# Designing a minibinder for a DUF6228 family protein

Our target is a DUF6228 family protein from Dyella.

Target sequence: MPDFLIKDANSSTTFRFEGDIPAGLTGYDGCTFSASVSSHVLSAATTIYDIRPDHWAAFFNDLAVHWRGWQGVKDHESLEGHLRIEAEAADSLGHIRLRMCLRGVDVPNLWMAEISLVVEAGQLDNLARQAESFFGTASPA

Starting binder sequence: QTPLEQLPPKKLYRAALAEAKEAHAGSRARIYIKSIEIPKANEDGSEITVLINYTIGGEPKAIERTFEIEDLKPKLIQ

Modelled complex:
Amino acid sequence: MPDFLIKDANSSTTFRFEGDIPAGLTGYDGCTFSASVSSHVLSAATTIYDIRPDHWAAFFNDLAVHWRGWQGVKDHESLEGHLRIEAEAADSLGHIRLRMCLRGVDVPNLWMAEISLVVEAGQLDNLARQAESFFGTASPA
Amino acid sequence: QTPLEQLPPKKLYRAALAEAKEAHAGSRARIYIKSIEIPKANEDGSEITVLINYTIGGEPKAIERTFEIEDLKPKLIQ
């Protein structure tokens, strides 16, 4: 199963995308994949539906382009809101905070989980490359 | 009426939600679709135009969008 793993700089905490993203999605064709967080004390997972999964790759690429820092919060949310990632420059020392907000798929959502990871700005290029590999810059087949 | 009846309801809902979110790119406020009003099909039946009523951050909004019917149909194995 293809995956895209993000590790916290200081702990064993991880965030993971998992799934096989179809090539050639166009128009309003969507796909499903999973998002999960894992630490010593918290584990949560949810199912994501997105029409434009390559926009996740664009999100991580935008972070990498702005590796020197930015004001405020950069964010992206899946179509139905089951995953939101918010990114902010945590300090002037090149630490980037990623806040992962997961919601259960039930209507109404039966649970929500939030966890933050810290990554080094120097790792943003690697995250962007992993995101591009996992989500693709899909084009019509 | 007839084109709408032929479309999967969930795919129309998801397309409408995508269009509303695009209209407010950059906003972090949540969007809730309230209704999708019955479309007027064009003369050749290849498109439908719908009125999407939604809220964003609690504020009511409406947009019109035209969809190609083929973009809303499920894909078939050829």
């Amino acid at each position: 199963m293809p995956d895209f793993l993000i590790k916290d700089a200081n702990s064993s905490t991880t965030f993971r995308f998992e799934g096989d993203i179809p090539a050639g999605l166009t128009g309003y064709d969507g796909c499903t994949f999973s998002a999960s967080v894992s630490s010593h004390v918290l584990s949560a997972a949810t199912t994501i539906y997105d029409i434009r999964p390559d926009h996740w790759a664009a999100f991580f690429n935008d972070l990498a382009v702005h590796w020197r820092g930015w004001q405020g919060v950069k964010d992206h949310e899946s179509l139905e809101g089951h995953l939101r990632i918010e990114a902010e420059a945590a300090d002037s020392l090149g630490h980037i905070r990623l806040r992962m907000c997961l919601r259960g798929v039930d209507v109404p959502n039966l649970w929500m989980a939030e966890i933050s990871l810290v990554v080094e700005a120097g790792q943003l290029d690697n995250l962007a490359r992993q995101a591009e590999s996992f989500f693709g810059t899909a084009s019509p087949a | 009426q007839t084109p709408l009846e032929q479309l999967p309801p969930k795919k129309l809902y998801r397309a409408a939600l995508a269009e509303a979110k695009e209209a407010h790119a950059g906003s972090r406020a949540r969007i809730y679709i309230k209704s999708i009003e019955i479309p007027k099909a064009n003369e050749d039946g290849s498109e439908i135009t719908v009125l999407i009523n939604y809220t964003i951050g609690g504020e009511p909004k409406a947009i019109e969008r035209t969809f190609e019917i083929e973009d809303l149909k499920p894909k078939l194995i050829q």

Every structure and every change in binding that follows is a computational prediction, not an experimental observation.

## Serine in place of Arg28

Modeling suggests that, with serine in place of Arg28, the binder loses a great deal of affinity. This loop arginine lies against the target's Asp75 and Arg84, with a backbone hydrogen bond to Arg84 and a salt bridge to the target's Glu86. With serine, the binder cannot be placed reliably at all. This particular interface may depend on the arginine, but we have no trustworthy new contacts to check. The starting binder remains our parent sequence, the one we build on.

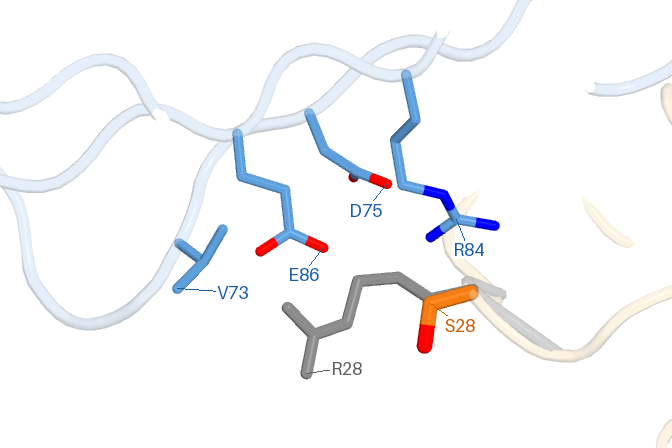
Serine in place of Arg28, overlaid on the parent's pose near the target's Asp75, Arg84 and Glu86, with the old side chain gray, the new one orange and target residues blue. Each close-up shows one of several predicted models, with close polar atoms joined by dashes; the text counts only contacts that most of the models share.

## Leucine in place of Pro74

Put simply, leucine in place of Pro74 is predicted to make the binder stick far more tightly. The proline, in the binder's fourth strand, has no stable contact, and the leucine only grazes the target's Tyr28. More happens elsewhere: the binder's Arg14, Ala18 and Lys73 settle against the target's Glu80, Tyr28 and Asp29 respectively, while its Lys11 and Lys75 stop resting on Tyr28 and Asp29.

Proline restricts the backbone and lacks an amide hydrogen, so replacing it may let the strand seat better. This design becomes the parent sequence.

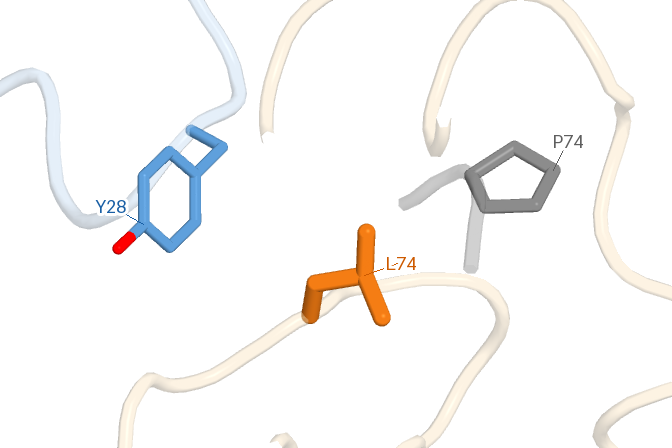
Leucine in place of Pro74 near the target's Tyr28, with the old binder overlaid on the new pose.

## Glutamine in place of Lys21

If we put glutamine in place of Lys21, the predicted verdict is weaker binding. From the binder's first helix, the lysine forms a salt bridge with the target's Glu77, hydrogen bonds to the backbone of Ser78 and Leu79, and leans on Leu79. Glutamine keeps only the hydrogen bond to Leu79, and the binder's Arg28 and Arg30 also lose contacts. A shorter, neutral side chain probably cannot serve the acid and the backbone together. We keep the lysine.

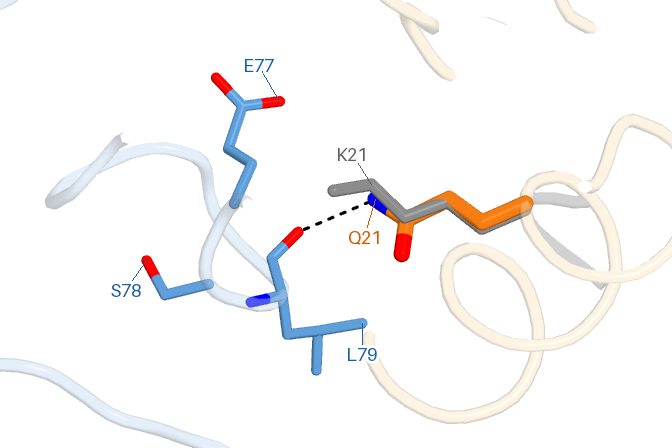
Glutamine in place of Lys21, with the target's Glu77, Ser78 and Leu79.

## Methionine in place of Arg28

With methionine in place of Arg28, computed affinity holds. In this parent sequence, the arginine forms salt bridges with the target's Asp75 and Glu86, but also sits near the positive Arg84. Methionine gives up both the attraction and the repulsion, while still lying against the target's Val73 and Asp75 and keeping the backbone hydrogen bond to Arg84. The charge effects may roughly cancel. The parent sequence stays.

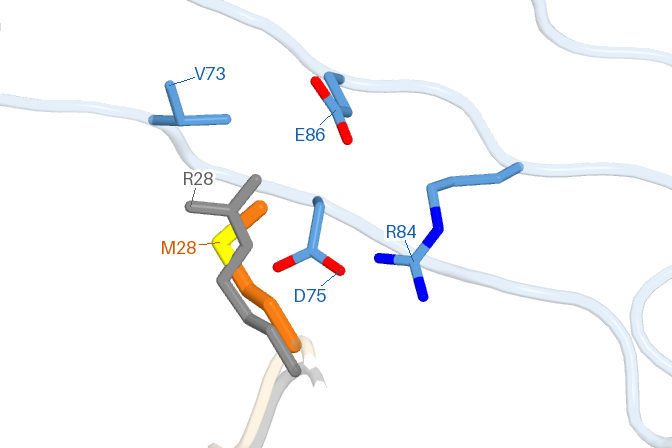
Methionine in place of Arg28, with the target's Val73, Asp75, Arg84 and Glu86.

## Lysine in place of Leu17

Modeling suggests that lysine in place of Leu17 costs the binder affinity. This helix leucine rests against the target's Leu79 and Glu80. You might expect lysine to pair with that glutamate, but it loses the contact. It stays against Leu79 and hydrogen bonds to its backbone, while the binder's Lys21 loses its own bond there. Perhaps the lysines compete for the same spot. Leucine stays.

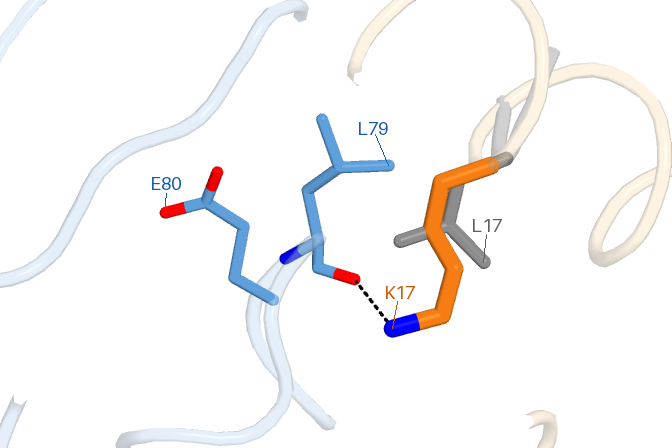
Lysine in place of Leu17, with the target's Leu79 and Glu80.

## Histidine in place of Lys73

In short, histidine in place of Lys73 is expected to leave the binder sticking much as before. The lysine, in the fourth strand, lies against the target's Asp29. Histidine does the same and adds a hydrogen bond to it. Such a bond may bring little net benefit, since both partners can also bond to water. We do not carry the mutation forward.

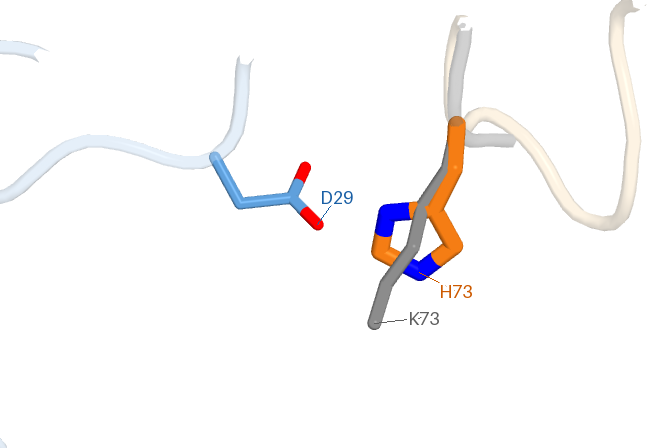
Histidine in place of Lys73, with the target's Asp29.

## Tyrosine in place of Arg14

If tyrosine goes in place of Arg14, the computed verdict is no real change. This helix arginine lies across the target's Tyr49, Leu79 and Glu80, with a salt bridge to Glu80. Tyrosine keeps the contacts with Tyr49 and Leu79, and the binder's neighboring Tyr13 picks up a hydrogen bond to Glu80. That may compensate, even though the binder's Arg28 loses contacts and its Arg30 loses a salt bridge to the target's Glu77. We keep Arg14.

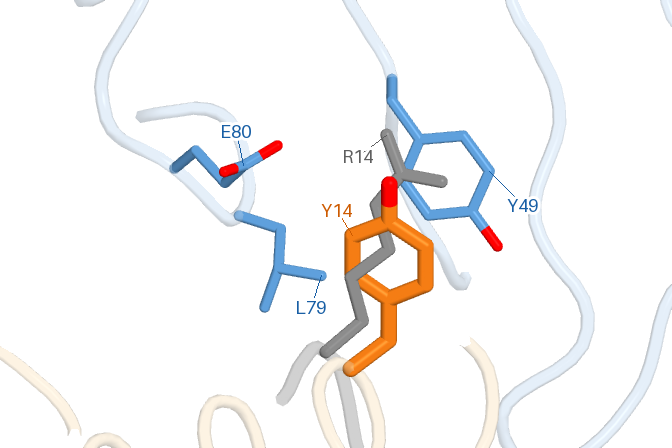
Tyrosine in place of Arg14, with the target's Tyr49, Leu79 and Glu80.

## Serine in place of Arg28, with Leu74 present

With serine in place of Arg28 in the current parent sequence, predicted affinity holds. Serine retains the backbone hydrogen bond to the target's Arg84 but none of the arginine's packing or salt bridges, and the binder's Arg30 comes away from the target's Arg103.

Recall that this mutation is very damaging in the starting binder. One reading is that, with Leu74, the interface is secure enough to spare this side chain. The parent sequence is unchanged.

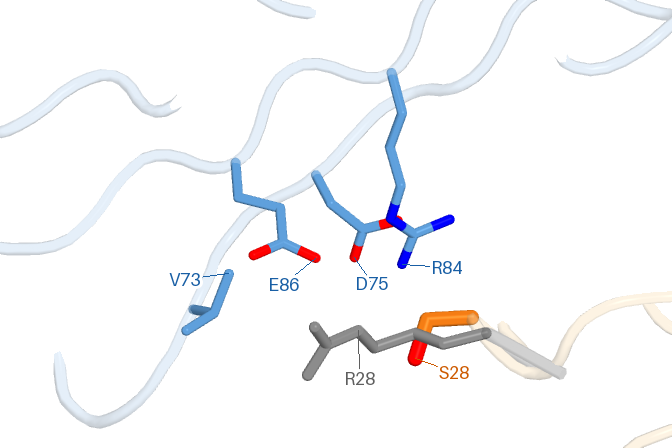
Serine in place of Arg28, with the target's Val73, Asp75, Arg84 and Glu86.

## Phenylalanine in place of Ala18

Modeling suggests that, with phenylalanine in place of Ala18, the binder gains affinity. From the first helix, alanine reaches only the target's Tyr28. The ring keeps that contact and extends to the target's Ile51, Arg52 and Leu79, although the binder's Arg30 stops resting on the target's Arg103. The likely benefit is that the ring covers a largely nonpolar patch that a methyl group leaves open. This design is our new parent sequence.

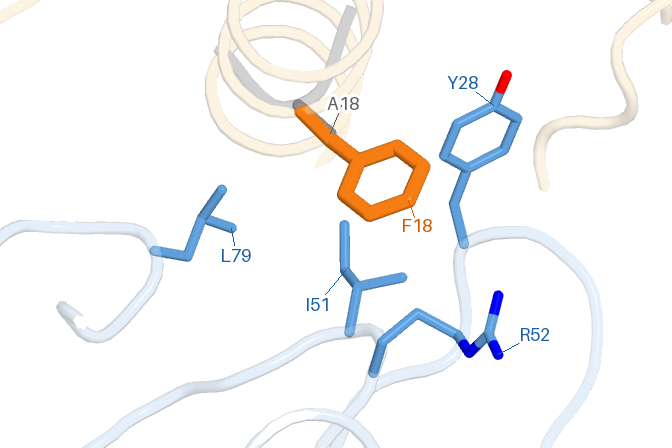
Phenylalanine in place of Ala18, with the target's Tyr28, Ile51, Arg52 and Leu79.

## Arginine in place of Lys73

Put simply, arginine in place of Lys73 leaves the modeled binder sticking about as tightly. In this parent sequence, the lysine both touches the target's Asp29 and forms a salt bridge with it. Arginine, also long and positive, reproduces that arrangement and seems to add nothing. We stay with lysine.

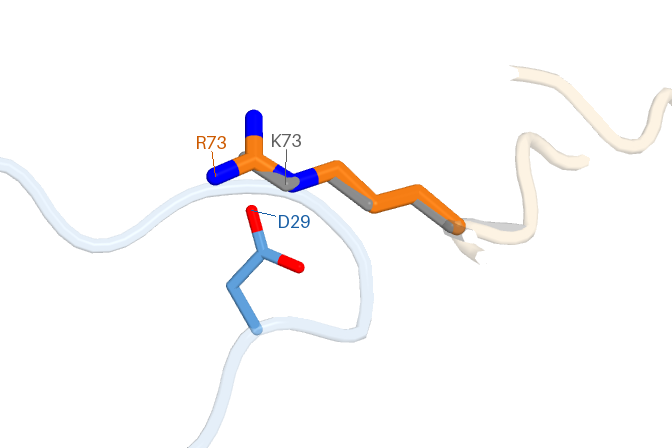
Arginine in place of Lys73, with the target's Asp29.

## Methionine in place of Phe18

If we introduce methionine in place of Phe18, the prediction is impaired binding. Methionine still meets the target's Tyr28 and Ile51, but misses Arg52 and Leu79. The binder's Lys21 also loses its hydrogen bond to the backbone of the target's Ser78. Being hydrophobic is apparently not enough, since a slim, flexible chain covers less of this patch than a broad ring. Phenylalanine stays.

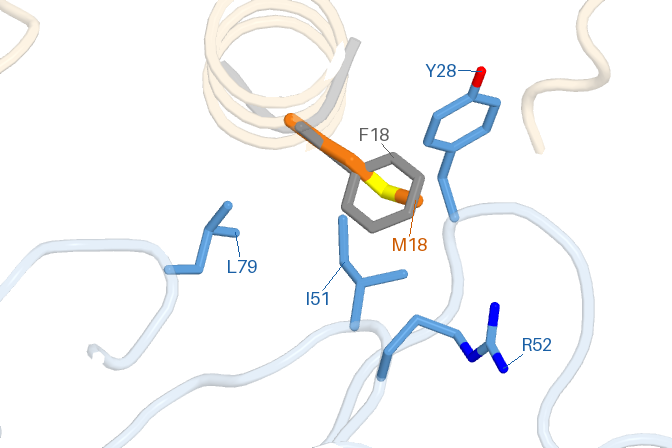
Methionine in place of Phe18, with the target's Tyr28, Ile51, Arg52 and Leu79.

## Glutamate in place of Lys75

As a result of glutamate in place of Lys75, predicted affinity decreases. This fourth-strand lysine only brushes the target's Tyr28, and glutamate finds no lasting partner. Elsewhere, the binder's Lys73 loses its packing and salt bridge with the target's Asp29, and its Lys21 stops leaning on the target's Leu79, while its Lys11 and Leu72 move onto Tyr28. A negative charge near Asp29 may be repelled and shift the strand. We keep the lysine.

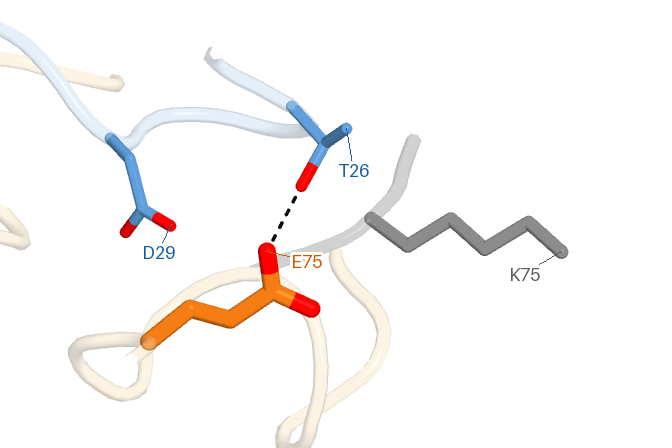
Glutamate in place of Lys75 near the target's Thr26 and Asp29, with the old binder overlaid on the new pose.

## Serine in place of Arg28, with Phe18 and Leu74 present

Modeling suggests that this parent sequence retains its affinity with serine in place of Arg28. The arginine's packing against the target's Val73 and Asp75, and its salt bridges to Asp75 and Glu86, give way to a hydrogen bond to Asp75. This supports the idea that the long side chain is dispensable once the binder is better seated elsewhere. With no gain, the mutation is left behind.

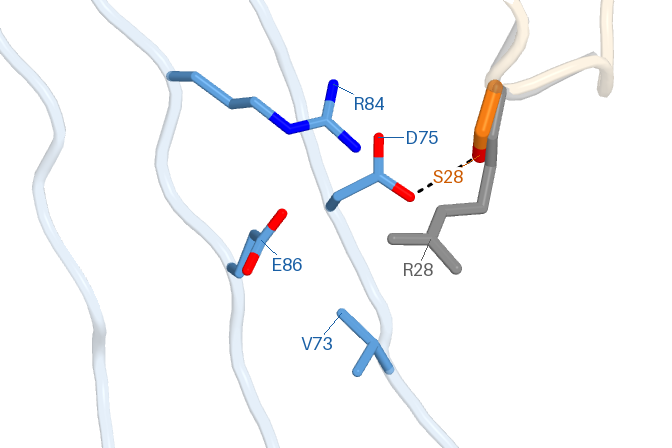
Serine in place of Arg28, with the target's Val73, Asp75, Arg84 and Glu86.

## Alanine in place of Leu74

In plain terms, alanine in place of Leu74 is predicted to loosen the binder's grip. Leucine now sits against the target's Tyr28, whereas alanine makes no consistent contact. Along the binder, Leu76 loses Tyr28 as Leu72 gains it, and the salt bridge to the target's Asp29 passes from Lys73 to Lys75. So leucine seems to offer more than the absence of proline: its side chain may help position the strand. We retain it.

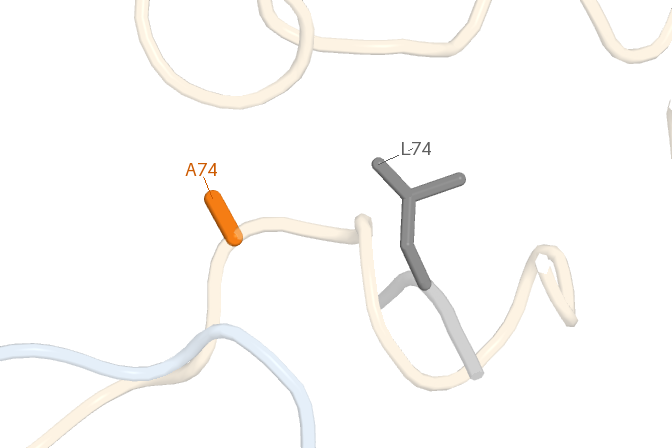
Alanine in place of Leu74, with the old binder overlaid on the new pose.

## Alanine in place of Lys73

If we put alanine in place of Lys73, the expected verdict is essentially no change. The salt bridge to the target's Asp29 disappears, and alanine hardly reaches that residue. Together with the histidine and arginine designs, this suggests that the pairing contributes little, and that its loss alone is unlikely to explain the setbacks at binder positions 74 and 75. The parent sequence stands.

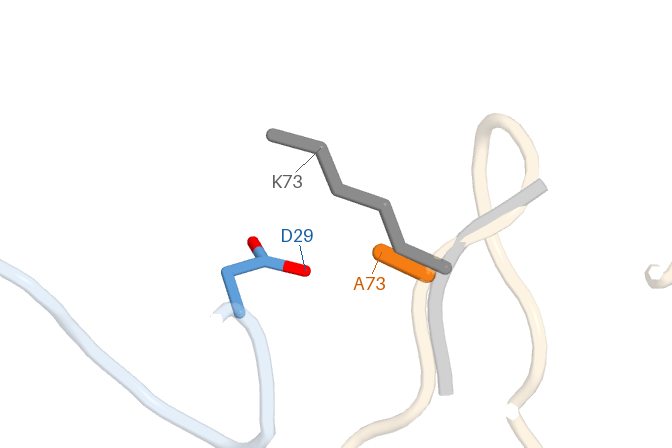
Alanine in place of Lys73, with the target's Asp29.

## Tryptophan in place of Phe18

With tryptophan in place of Phe18, computed affinity stays level. The larger ring system meets the same target residues: Tyr28, Ile51, Arg52 and Leu79. Either aromatic side chain appears to span the patch, so the extra bulk is tolerated without reward. We continue with phenylalanine.

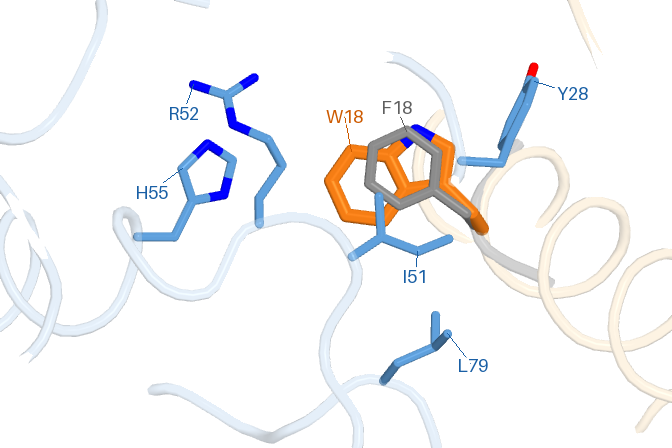
Tryptophan in place of Phe18, with the target's Tyr28, Ile51, Arg52, His55 and Leu79.

## Tryptophan in place of Leu74

Modeling suggests that, with tryptophan in place of Leu74, the binder loses affinity. Both side chains lie against the target's Tyr28, so the contacts do not explain the difference. Since alanine and proline also fare worse than leucine, this strand position may need a particular size and shape. Leucine stays.

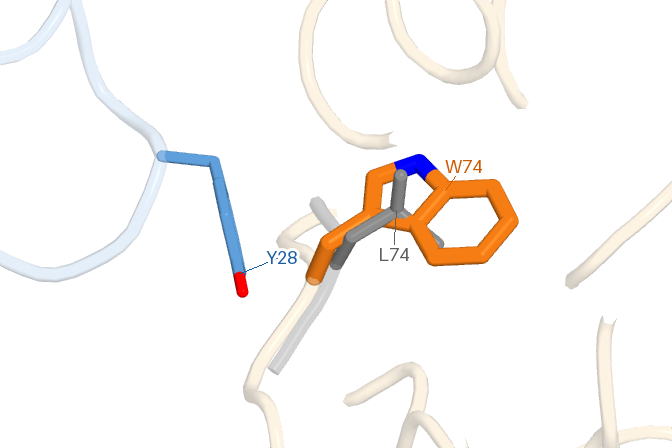
Tryptophan in place of Leu74, with the target's Tyr28.

## Leucine in place of Glu22

Put simply, leucine in place of Glu22 is predicted to leave the binder sticking about as before. This helix glutamate only skims the target's His55, and leucine makes no persistent contact. The position probably lies at the rim of the interface, where a nonpolar group has little to cover. We keep the parent sequence.

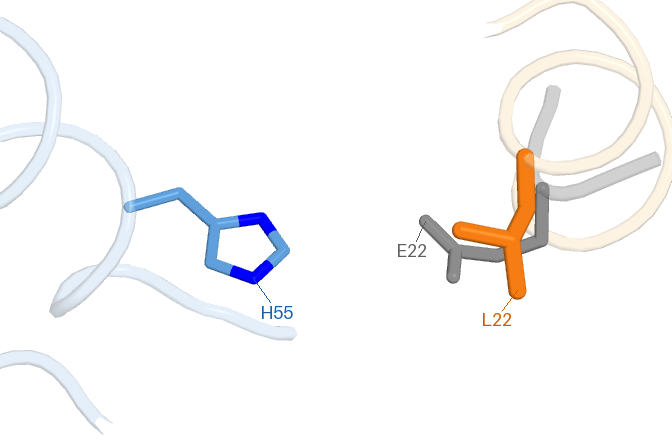
Leucine in place of Glu22, with the target's His55.

## What this target wants from a binder

Our best design carries leucine in place of Pro74 and phenylalanine in place of Ala18. It is predicted to bind far better than the starting binder, and its interface is modeled with confidence.

Final binder sequence: QTPLEQLPPKKLYRAALFEAKEAHAGSRARIYIKSIEIPKANEDGSEITVLINYTIGGEPKAIERTFEIEDLKLKLIQ

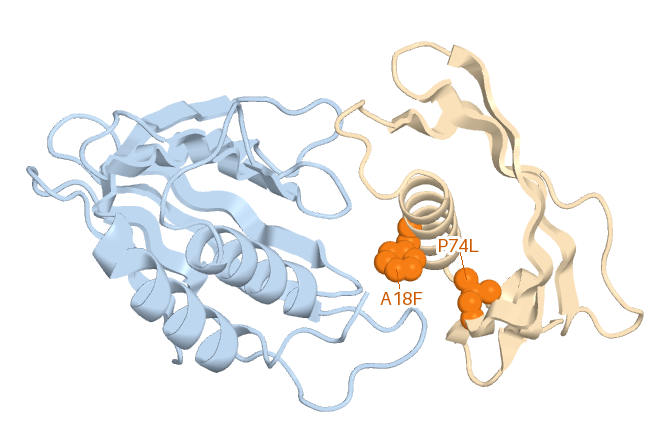
The whole final complex, with the target pale blue, the binder pale orange and the changed side chains, Phe18 and Leu74, as orange spheres.

The predictions favor a binder that surrounds the target's Tyr28 and Leu79. The binder's Ala15, Glu19, Phe67, Leu74 and Leu76 gather around Tyr28, and its Arg14, Leu17 and Lys21 around Leu79. An aromatic ring at binder position 18, either phenylalanine or tryptophan, joins these patches. Among the side chains tried, the predictions prefer leucine at positions 17 and 74, and lysine at 21, where it meets the target's Glu77 and the nearby backbone.

Several salt bridges look negotiable. Binder position 14 accepts tyrosine, and 73 accepts histidine, arginine or alanine. Position 28 accepts methionine or serine with Leu74 present, though serine is very costly in the starting binder.

On the binder's helix, the predictions argue against lysine at 17, alanine or methionine at 18, and glutamine at 21. On its fourth strand, they argue against proline, alanine or tryptophan at 74, and against glutamate at 75, near the target's acidic Asp29.